Target: PqqD family protein from Halobacteriovorax

Target sequence: MESQLDNLYPVKKGKLAKDKDENFMLLNSEGKAYSTNSAILLIWELCSGESSVTQLCNELRANSKNNSVDLTEKVSEIIEKLNKAKLVEFKRLEH

Starting binder sequence: QAIFFKDLENEGGLEPEAIQLVEAIQYFSMHPVDYKGVDLDEEDKDVKKFRRFLRLLVKVIRRNARKKKKKKKKKKKKKKKQ

Here is the predicted structure of the unmutated complex.
């Protein structure tokens, strides 16, 4: 299953918005809002469709002081949750 | 959130913020929550400013990744010559 991460290209969907309490939220195409934080938003914005999940993990790892940190499981978890919320869609390497 | 307001107009000022956020990822658990009836403002000035910040931050992350890839490739090539 991890080898499939090389073939999954997440594409961010939805919009960023702010509620009345000054909290940032992500709004999906069905009009549903989801709470967020800085890490979720960074990963969401990185999902431009240009990088596979594996490539995204490598890009993030290159920006860490500790190169031995394994981000793959955490990043994959976040992307999967974004996909379930319709805030990310996957495309395969077709274009 | 104080990190997000440091010099949003300059990519060169964002590298420490990018590193801090990347290292924070390993400590977060994501729990998306479906909020019904939330009054959301997509045109808020802070939303627009933060969208710009996120785009700049992504550019910094990708630029640094490209630099490290080039350095690794150059170092590998040098070893083969020896």
């Amino acid at each position: 299953m991890e080898s499939q991460l090389d073939n999954l290209y997440p594409v961010k969907k939805g919009k960023l918005a702010k509620d009345k309490d000054e909290n940032f939220m992500l709004l999906n195409s069905e009009g549903k809002a989801y709470s967020t934080n800085s890490a979720i938003l960074l990963i969401w914005e990185l999902c431009s469709g240009e990088s596979s999940v594996t490539q995204l993990c490598n890009e993030l790892r290159a920006n860490s002081k500790n190169n031995s940190v394994d981000l793959t499981e955490k990043v994959s978890e976040i992307i999967e949750k974004l996909n379930k919320a319709k805030l990310v869609e996957f495309k395969r390497l077709e274009h | 959130q104080a990190i997000f307001f440091k010099d949003l107009e300059n990519e060169g000022g964002l590298e420490p913020e990018a590193i801090q956020l990347v290292e924070a990822i390993q400590y977060f658990s994501m729990h998306p929550v479906d909020y019904k009836g939330v009054d959301l403002d997509e045109e808020d000035k802070d939303v627009k400013k933060f969208r710009r910040f996120l785009r700049l931050l992504v550019k910094v992350i990708r630029r640094n990744a490209r630099k490290k890839k080039k350095k690794k490739k150059k170092k590998k090539k040098k070893k083969k010559k020896q």

The structures and the judgments of binding described here are all computed predictions, and no experiment stands behind them.

### Design 1: S29V and M30F

The first template, meaning the best design so far, was the starting binder. Ser29, in a binder loop, only grazed the target's Asn37 and Lys74. Next to it, on the binder's first strand, Met30 packed against the target's Ile40, Ile78, Lys81 and Leu82.

In the S29V, M30F variant, recognition of the target was predicted to be better, so both replacements entered the template. Val29 now packed on Asn37 and formed backbone hydrogen bonds with it. Phe30 gave up Ile78 but reached Tyr34, Ala85 and Leu87. A likely reason is that the larger aromatic ring filled more of this greasy pocket, though the two replacements were not tested apart.

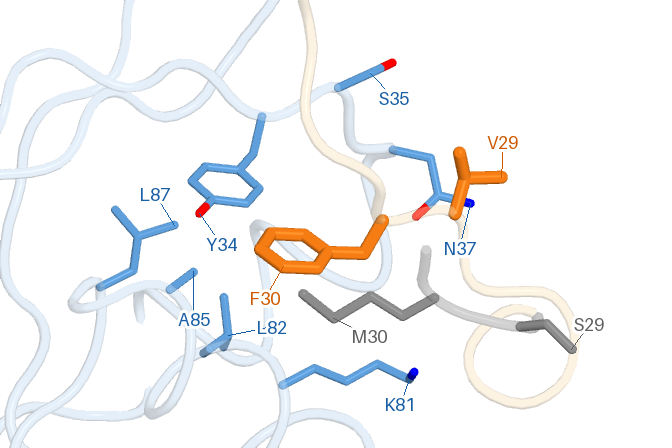
Close-up of S29V and M30F, with the old side chains in gray, the new ones in orange and the target's residues, including Asn37, Tyr34, Ala85 and Leu87, in blue. The close-ups each come from a single predicted structure, whose polar contacts are dashed; some don't hold up in repeat predictions, and the text doesn't count them.

### Design 2: F28Y and L57Q

Phe28, in the loop before the strand, packed on the target's Ile40, Glu77, Ile78 and Lys81. Leu57, on the binder's second helix, made only slight contact with Leu42 of the target.

F28Y with L57Q was predicted to make the binder about as potent as the template, which stayed unchanged. Tyr28 kept most of the packing, lost Glu77 and gained a hydrogen bond to Lys81. Gln57 still only brushed Leu42. Tyrosine is phenylalanine with a hydroxyl added, so a small trade of contacts may explain the even result.

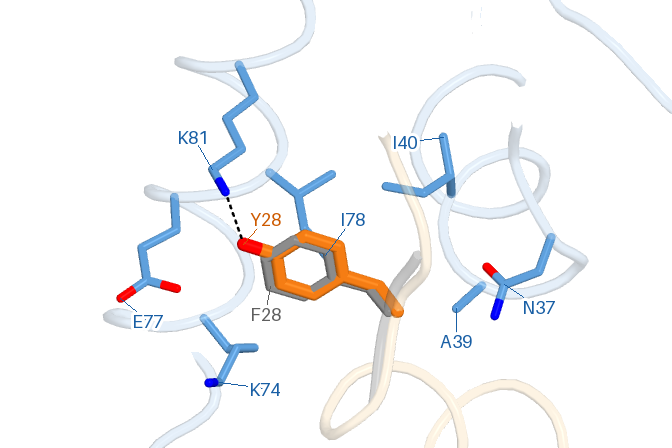
Close-up of F28Y beside the target's Ile40, Glu77, Ile78 and Lys81.

### Design 3: F28M and E42A

Phe28 was replaced again, this time along with Glu42, a loop residue that packed on the target's Lys15 and formed a salt bridge with it.

What was modeled here was F28M plus E42A, and the pair appeared to leave predicted binding unaffected. The template stayed as it was. Met28 touched the same four target residues as Phe28 had. Ala42 still packed on Lys15 but, having no charge, lost the salt bridge. That bridge may be worth little on its own, perhaps because it lies in the open.

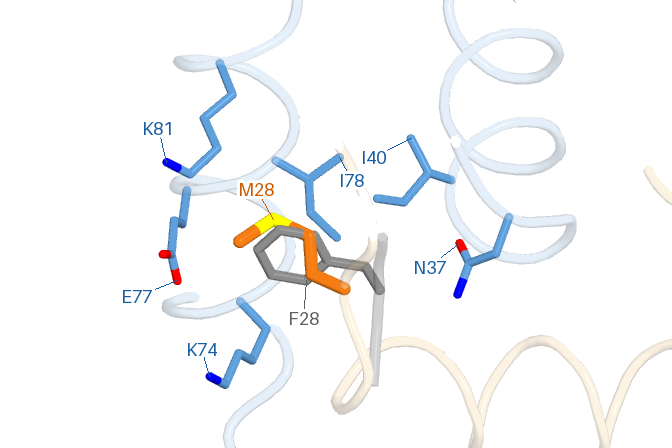
Close-up of F28M beside the target's Ile40, Glu77, Ile78 and Lys81.

### Design 4: H31V and F50M

His31, on the first strand, paired backbone to backbone with the target's Ser35 and packed on it. Phe50, on the second helix, packed on the target's Phe24 and Leu41.

In the H31V, F50M variant, recognition of the target was predicted to be intact, and the template did not change. Val31 held no steady contact with the target. Met50 kept Phe24 and Leu41 and added Leu16. Methionine is also greasy, and its extra contact may have offset the loss at position 31.

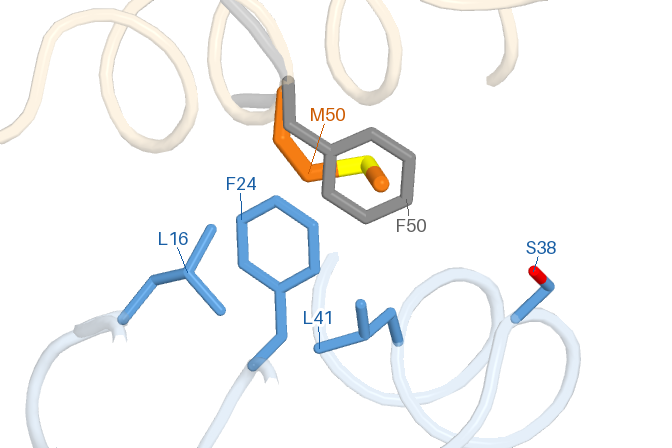
Close-up of F50M beside the target's Leu16, Phe24 and Leu41.

### Design 5: E23A and D46N

Glu23, on the first helix, hydrogen-bonded to the target's Ser64 and, through its side chain, to the backbone of Lys65 and Asn66. Asp46, on the second helix, formed a salt bridge with Lys18 but also sat near Glu22, which carries the same negative charge.

E23A with D46N was expected to leave the binder as potent as the template, which was kept. Ala23 lost all its steady contacts, and Asn46 only grazed Glu22 and Phe24. At position 46, losing an attraction and a repulsion together may have roughly cancelled out.

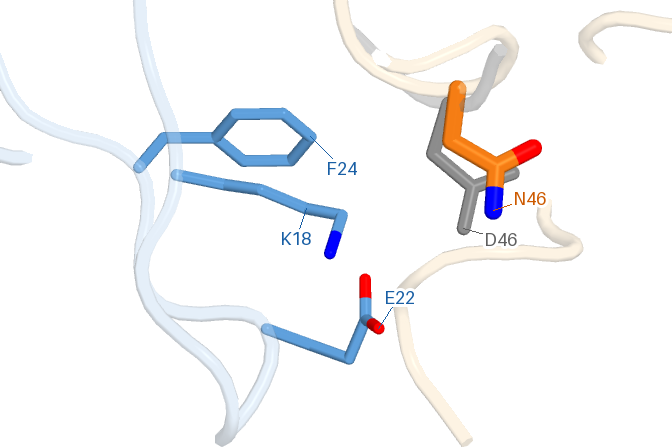
Close-up of D46N beside the target's Lys18, Glu22 and Phe24.

### Design 6: E23D and R55Y

Glu23 was replaced again, here with the shorter Asp. Arg55, on the second helix, packed on the target's Glu45 and formed a salt bridge with it.

The modeled pair, E23D and R55Y, appeared to leave predicted binding unaffected, so the template stood. Asp23 kept its hydrogen bonds to Ser64 and to the backbone of Lys65, but not the one to Asn66. Tyr55, with no charge to offer, barely met Glu45. The contacts do not show why these losses cost nothing.

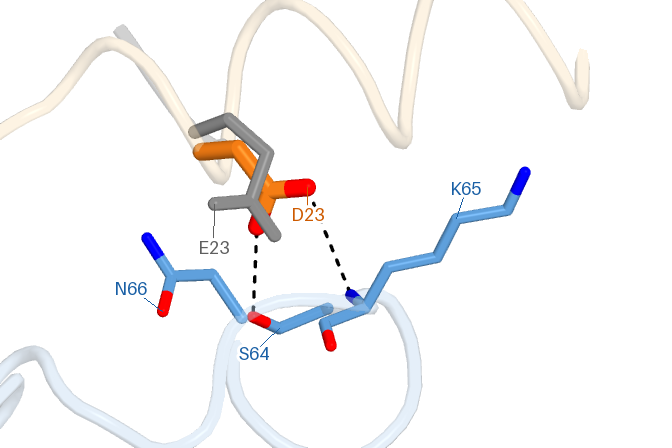
Close-up of E23D beside the target's Ser64, Lys65 and Asn66.

### Design 7: A24I, Y27T, F30L and H31T

Ala24, on the first helix, lightly touched the target's Ala39. Tyr27, in the loop, hydrogen-bonded to Asn37 through its backbone. Phe30 packed on Tyr34, Ile40, Lys81, Leu82, Ala85 and Leu87, and His31 paired with and packed on Ser35.

In this four-replacement variant, recognition of the target was predicted to be poorer, and none of the changes was kept. Ile24 packed on Ala39, while Thr27 and Thr31 kept their backbone bonds. Leu30, however, held only Tyr34, Leu82 and Leu87, and Val29 lost its backbone bonds to Asn37. The smaller side chain at position 30 probably left the pocket underfilled, though four changes came together.

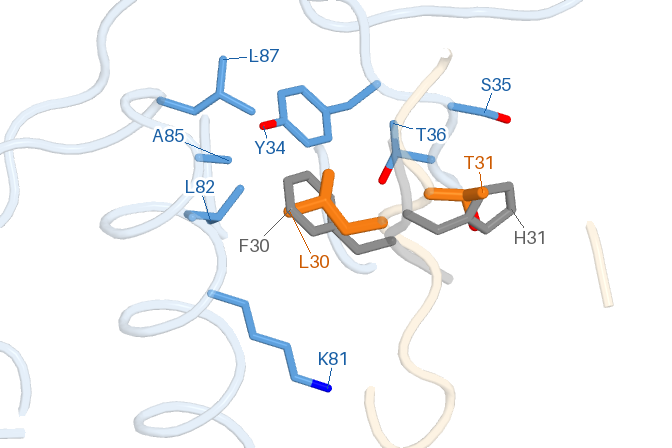
Close-up of F30L and H31T beside the target's Tyr34, Ser35, Leu82 and Ala85.

### Design 8: F30M and D44Y

Phe30 had the same six neighbors as before. Asp44, in the loop leading to the second helix, packed on the target's Lys18 and formed a salt bridge with it.

F30M with D44Y was predicted to make the binder less potent than the template, which was retained. Met30 kept only Tyr34, Lys81 and Leu82, and Tyr44 found no steady contact. Both a lost aromatic ring and a lost negative charge beside Lys18 could have contributed, and this design cannot separate them.

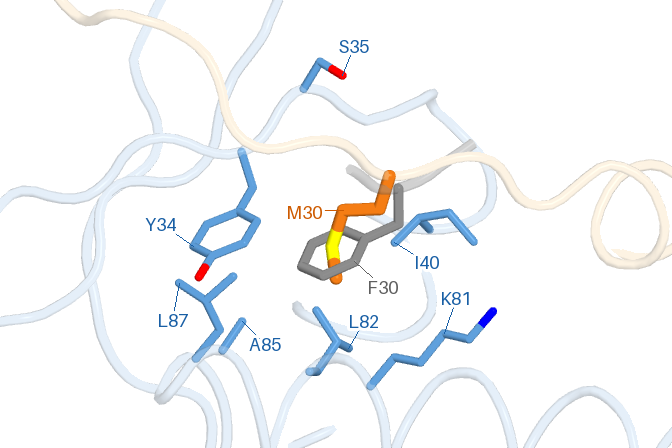
Close-up of F30M beside the target's Tyr34, Ile40, Lys81 and Leu87.

### Design 9: D41E and R51V

Asp41, a loop residue, paired backbone to backbone with the target's Lys18. Arg51, on the second helix, packed on Leu16 and Trp44 and formed a salt bridge with Glu45, but lay close to the like-charged Lys12.

D41E and R51V, modeled together, appeared to leave predicted binding unaffected. The template remained. Glu41 kept the backbone pairing, and Val51 kept only Leu16. Removing Arg51 ended the salt bridge but also the repulsion from Lys12, which may be why the result was even.

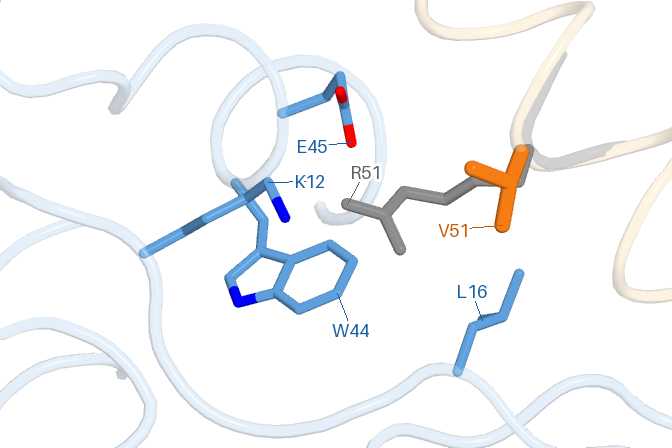
Close-up of R51V beside the target's Lys12, Leu16, Trp44 and Glu45.

### Design 10: D46L and R62L

Asp46 had its salt bridge to Lys18 and its unfavorable neighbor, Glu22. Arg62, farther along the second helix, formed salt bridges with the target's Glu50 and Glu59, and its side chain hydrogen-bonded to the backbone of Leu46.

In the D46L, R62L variant, recognition of the target was predicted to be intact, and the template was not altered. Leu46 barely touched Glu22 and Phe24. Leu62 still packed on Glu59 but lost every polar bond. The contacts do not explain why so large a loss at position 62 went unpunished.

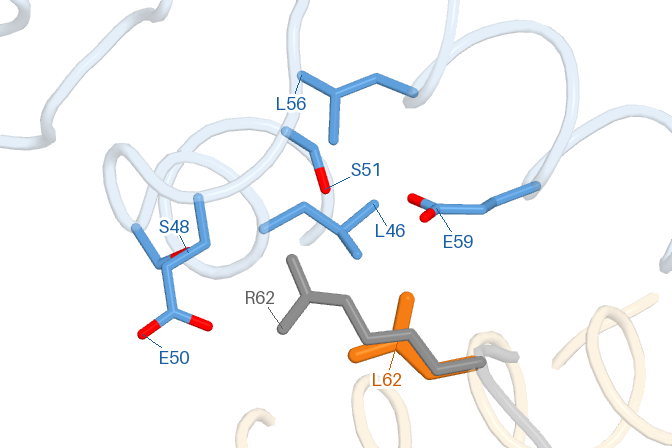
Close-up of R62L beside the target's Leu46, Glu50 and Glu59.

### Design 11: F28P and L40G

Phe28 still packed on Ile40, Glu77, Ile78 and Lys81. Leu40, in the loop before the second helix, packed on the target's Ala17 and Asp19.

F28P with L40G was predicted to make the binder more potent than the template, and both replacements were carried forward. Pro28 kept Ile40 and Ile78. Gly40 paired its backbone with Lys18, and its neighbor Asp39 gained both a backbone pairing and a salt bridge with that same lysine. Glycine's small size may have let the loop settle closer to Lys18, but the share owed to each replacement is unknown.

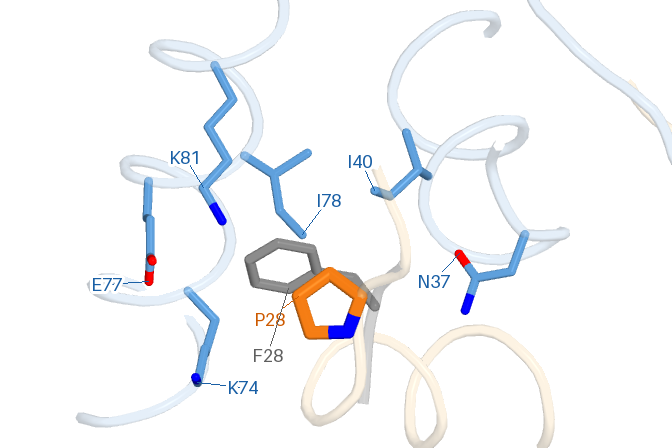
Close-up of F28P beside the target's Ile40, Glu77, Ile78 and Lys81.

### Design 12: E23Q, Q26N, F30L and V38I

In the new template, Glu23 only grazed Lys65 and Asn66, and Gln26, also on the first helix, grazed Lys74. Phe30 kept its six neighbors. Val38, in the loop, lightly touched Ala17, Lys18, Met25 and Leu27.

This four-replacement design appeared to impair predicted binding, so the template stayed. Gln23 made no steady contact, Asn26 stayed peripheral, and Ile38 packed on Leu27. Leu30 lost Ala85 and Leu87. That loss of greasy contact is a plausible cause, though not an isolated one.

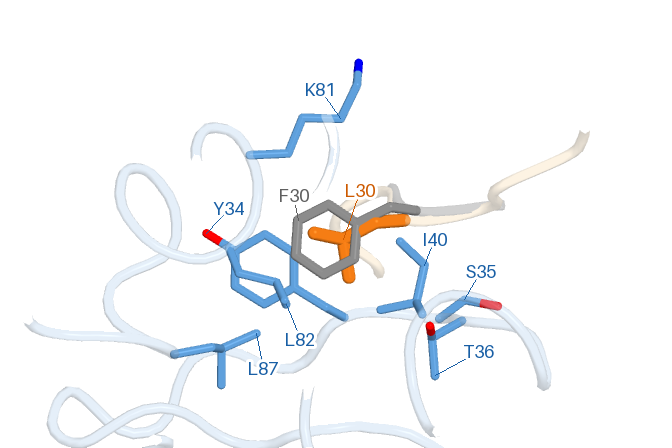
Close-up of F30L beside the target's Tyr34, Ile40, Lys81 and Leu87.

### Design 13: F30L and R51Q

Phe30 was again replaced with leucine. Arg51 packed on Leu16, Trp44 and Glu45, with its salt bridge to Glu45 and its like-charged neighbor Lys12.

In the F30L, R51Q variant, recognition of the target was predicted to be poorer, and the template was kept. Leu30 again missed Ala85 and Leu87, while Gln51 kept only a hydrogen bond to Glu45. Since R51V had come through evenly in an earlier pair, the smaller residue at position 30 is the likelier cause.

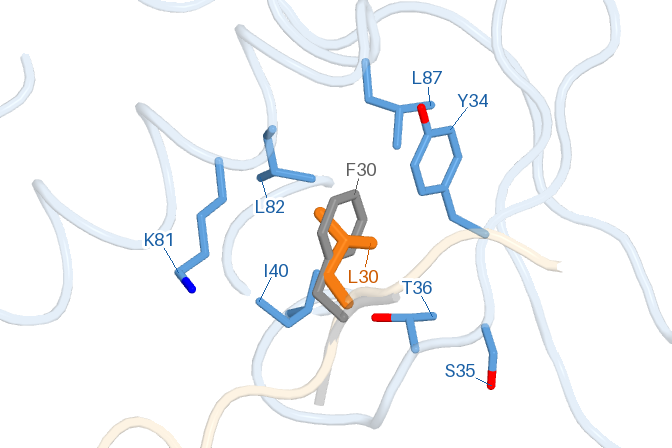
Close-up of F30L beside the target's Tyr34, Ile40, Lys81 and Leu82.

### Design 14: Y27M, F30L, E42K and L54R

Tyr27 hydrogen-bonded to Asn37 through its backbone, Phe30 filled its pocket, and Glu42 bridged to Lys15. Leu54, on the second helix, packed on the target's Leu41 and Glu45.

These four replacements were predicted to make the binder far less potent than the template, which was left alone. Met27 merely grazed Asn37, Leu30 kept just Tyr34, Lys81 and Leu82, and Lys42 had no steady contact. Arg54 gained a salt bridge with Glu45. Placing a positive charge at position 42, near Lys15, probably did not help, but the blame cannot be divided.

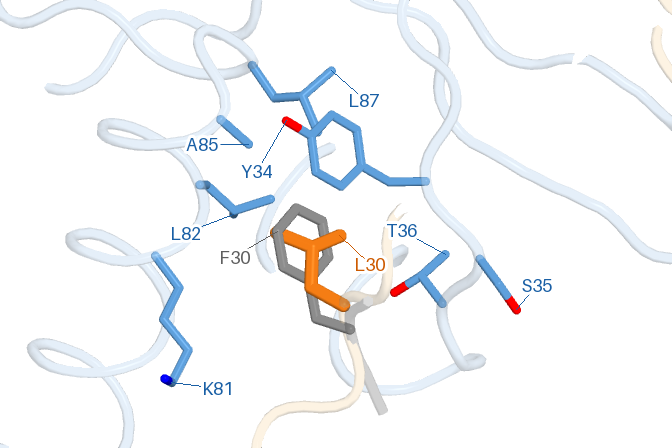
Close-up of F30L beside the target's Tyr34, Lys81, Leu82 and Ala85.

### Design 15: Q26H and F50M

Gln26 grazed Lys74, and Phe50 packed on Phe24 and Leu41.

Q26H and F50M, as modeled, appeared to leave predicted binding unaffected, and the template stood. His26 lightly touched Val69, Leu71 and Lys74. Met50 packed on Leu16 and Phe24 but no longer on Leu41. As in the earlier F50M design, one greasy side chain seems able to stand in for another here.

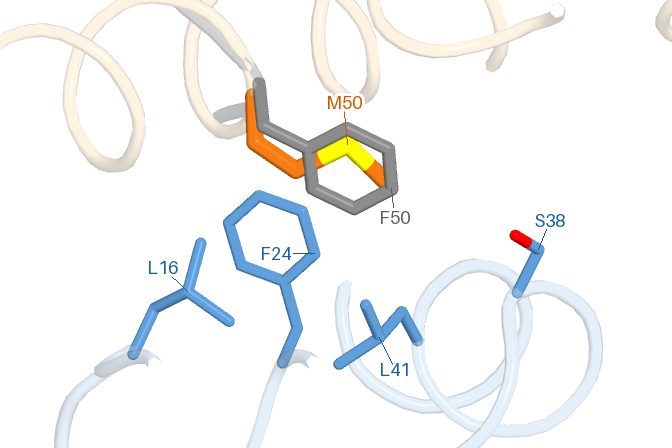
Close-up of F50M beside the target's Leu16, Phe24 and Leu41.

### Design 16: F30L and L54Q

Phe30 had its full set of neighbors, and Leu54 packed on Leu41 and Glu45.

In the F30L, L54Q variant, recognition of the target was predicted to be poorer, so the template did not change. Leu30 kept Tyr34, Lys81 and Leu82, and Gln54 kept Glu45 but lost Leu41. Both replacements reduced greasy contact, which may explain the decline.

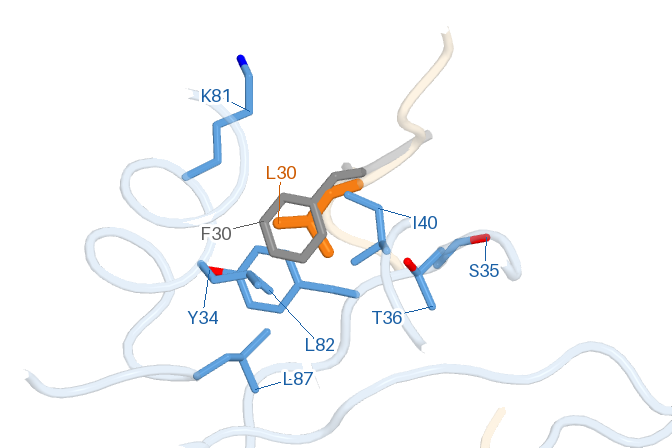
Close-up of F30L beside the target's Tyr34, Ile40, Lys81 and Leu87.

### Design 17: V33T, Y35P, G37K and D46T

Val33, in the loop after the first strand, paired with Ala33 of the target and packed on Ala33, Tyr34 and Ser35. Tyr35 packed on Leu27, and Gly37 grazed Lys18, Asp19, Lys20 and Met25. Asp46 packed on Lys18, close to the like-charged Glu22.

This combination was predicted to make the binder more potent than the template, and all four replacements were adopted. Thr33 kept every contact, Pro35 moved to Ala33, Lys37 still only grazed its neighbors, and Thr46 stayed on Lys18 without a charge facing Glu22. These small shifts do not clearly explain the gain, and D46N and D46L had brought none in their own pairs.

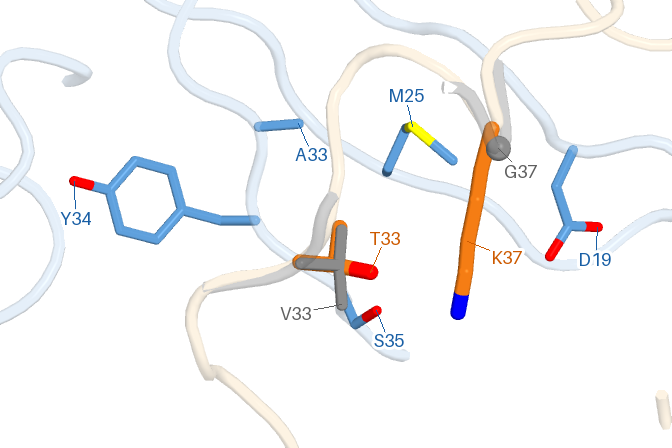
Close-up of V33T and G37K beside the target's Asp19, Ala33, Tyr34 and Ser35.

### Design 18: I19Y, F50M, L54K and A65L

Ile19, on the first helix, packed on the target's Lys65. Phe50 and Leu54 both packed on Leu41, with Phe50 also on Phe24 and Leu54 also on Glu45. Ala65, on the second helix, packed on Glu59.

The four replacements together appeared to impair predicted binding severely, and the template was kept. Tyr19 and Leu65 each added contact with Asn63, and Lys54 kept both its neighbors, but Met50 held only Phe24. A charged lysine against greasy Leu41 is a plausible weakness, though not a proven one.

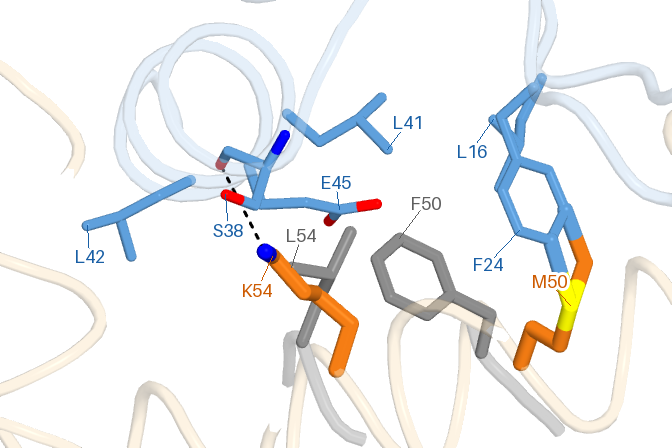
Close-up of F50M and L54K beside the target's Phe24, Leu41 and Glu45.

### Design 19: E42D and L57M

Glu42 packed on Lys15 and bridged to it, while Leu57 lightly touched Leu42 of the target.

In the E42D, L57M variant, recognition of the target was predicted to be intact, and the template remained. Asp42 still packed on Lys15 but lost the salt bridge, perhaps because its side chain is shorter. Met57 touched Leu42 as lightly as leucine had.

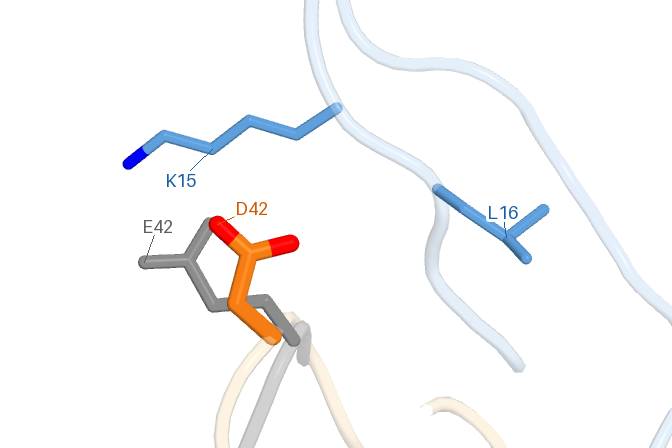
Close-up of E42D beside the target's Lys15 and Leu16.

### The best design

The best design overall was the one that introduced V33T, Y35P, G37K and D46T on top of S29V, M30F, F28P and L40G. It was predicted to bind far better than the starting binder.

Final binder sequence: QAIFFKDLENEGGLEPEAIQLVEAIQYPVFHPTDPKKVDGDEEDKTVKKFRRFLRLLVKVIRRNARKKKKKKKKKKKKKKKQ

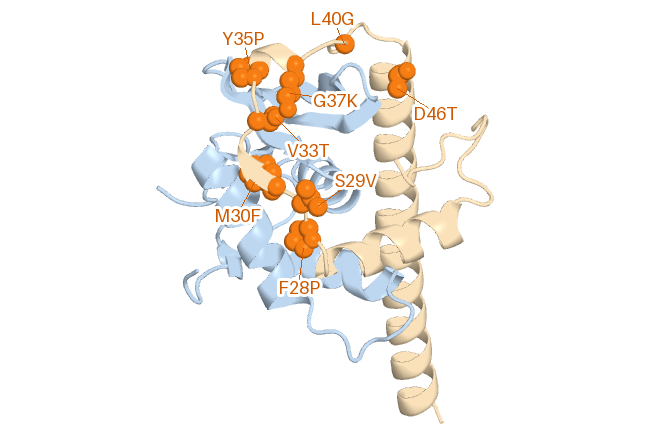
The whole final complex, with the target in pale blue, the binder in pale orange and the side chains that differ from the start shown as orange spheres.

### What this target wants from a binder

The predictions most consistently favor a large aromatic side chain at binder position 30, set among the target's Tyr34, Ile40, Lys81, Leu82, Ala85 and Leu87. Every design that put leucine or methionine there in place of phenylalanine was predicted to be worse, although other replacements always came along.

Position 54 appears to want a greasy residue against Leu41. Arginine, glutamine and lysine all appeared in poorer designs, again never alone. Position 50 also faces greasy residues, but methionine served about as well as phenylalanine in two pairs.

Around the target's Lys18, the predictions favor a close-fitting loop, with glycine at position 40 and acidic residues at 39 and 44. At position 28, proline was part of an improved design, while tyrosine and methionine merely matched phenylalanine.

Polar contacts at positions 23, 42, 51 and 62 look more forgiving, since several could be lost without a predicted penalty. It still seems wise to avoid a positive charge at position 42, near Lys15, and to avoid trading greasy contact at positions 30 and 54 for smaller or polar side chains.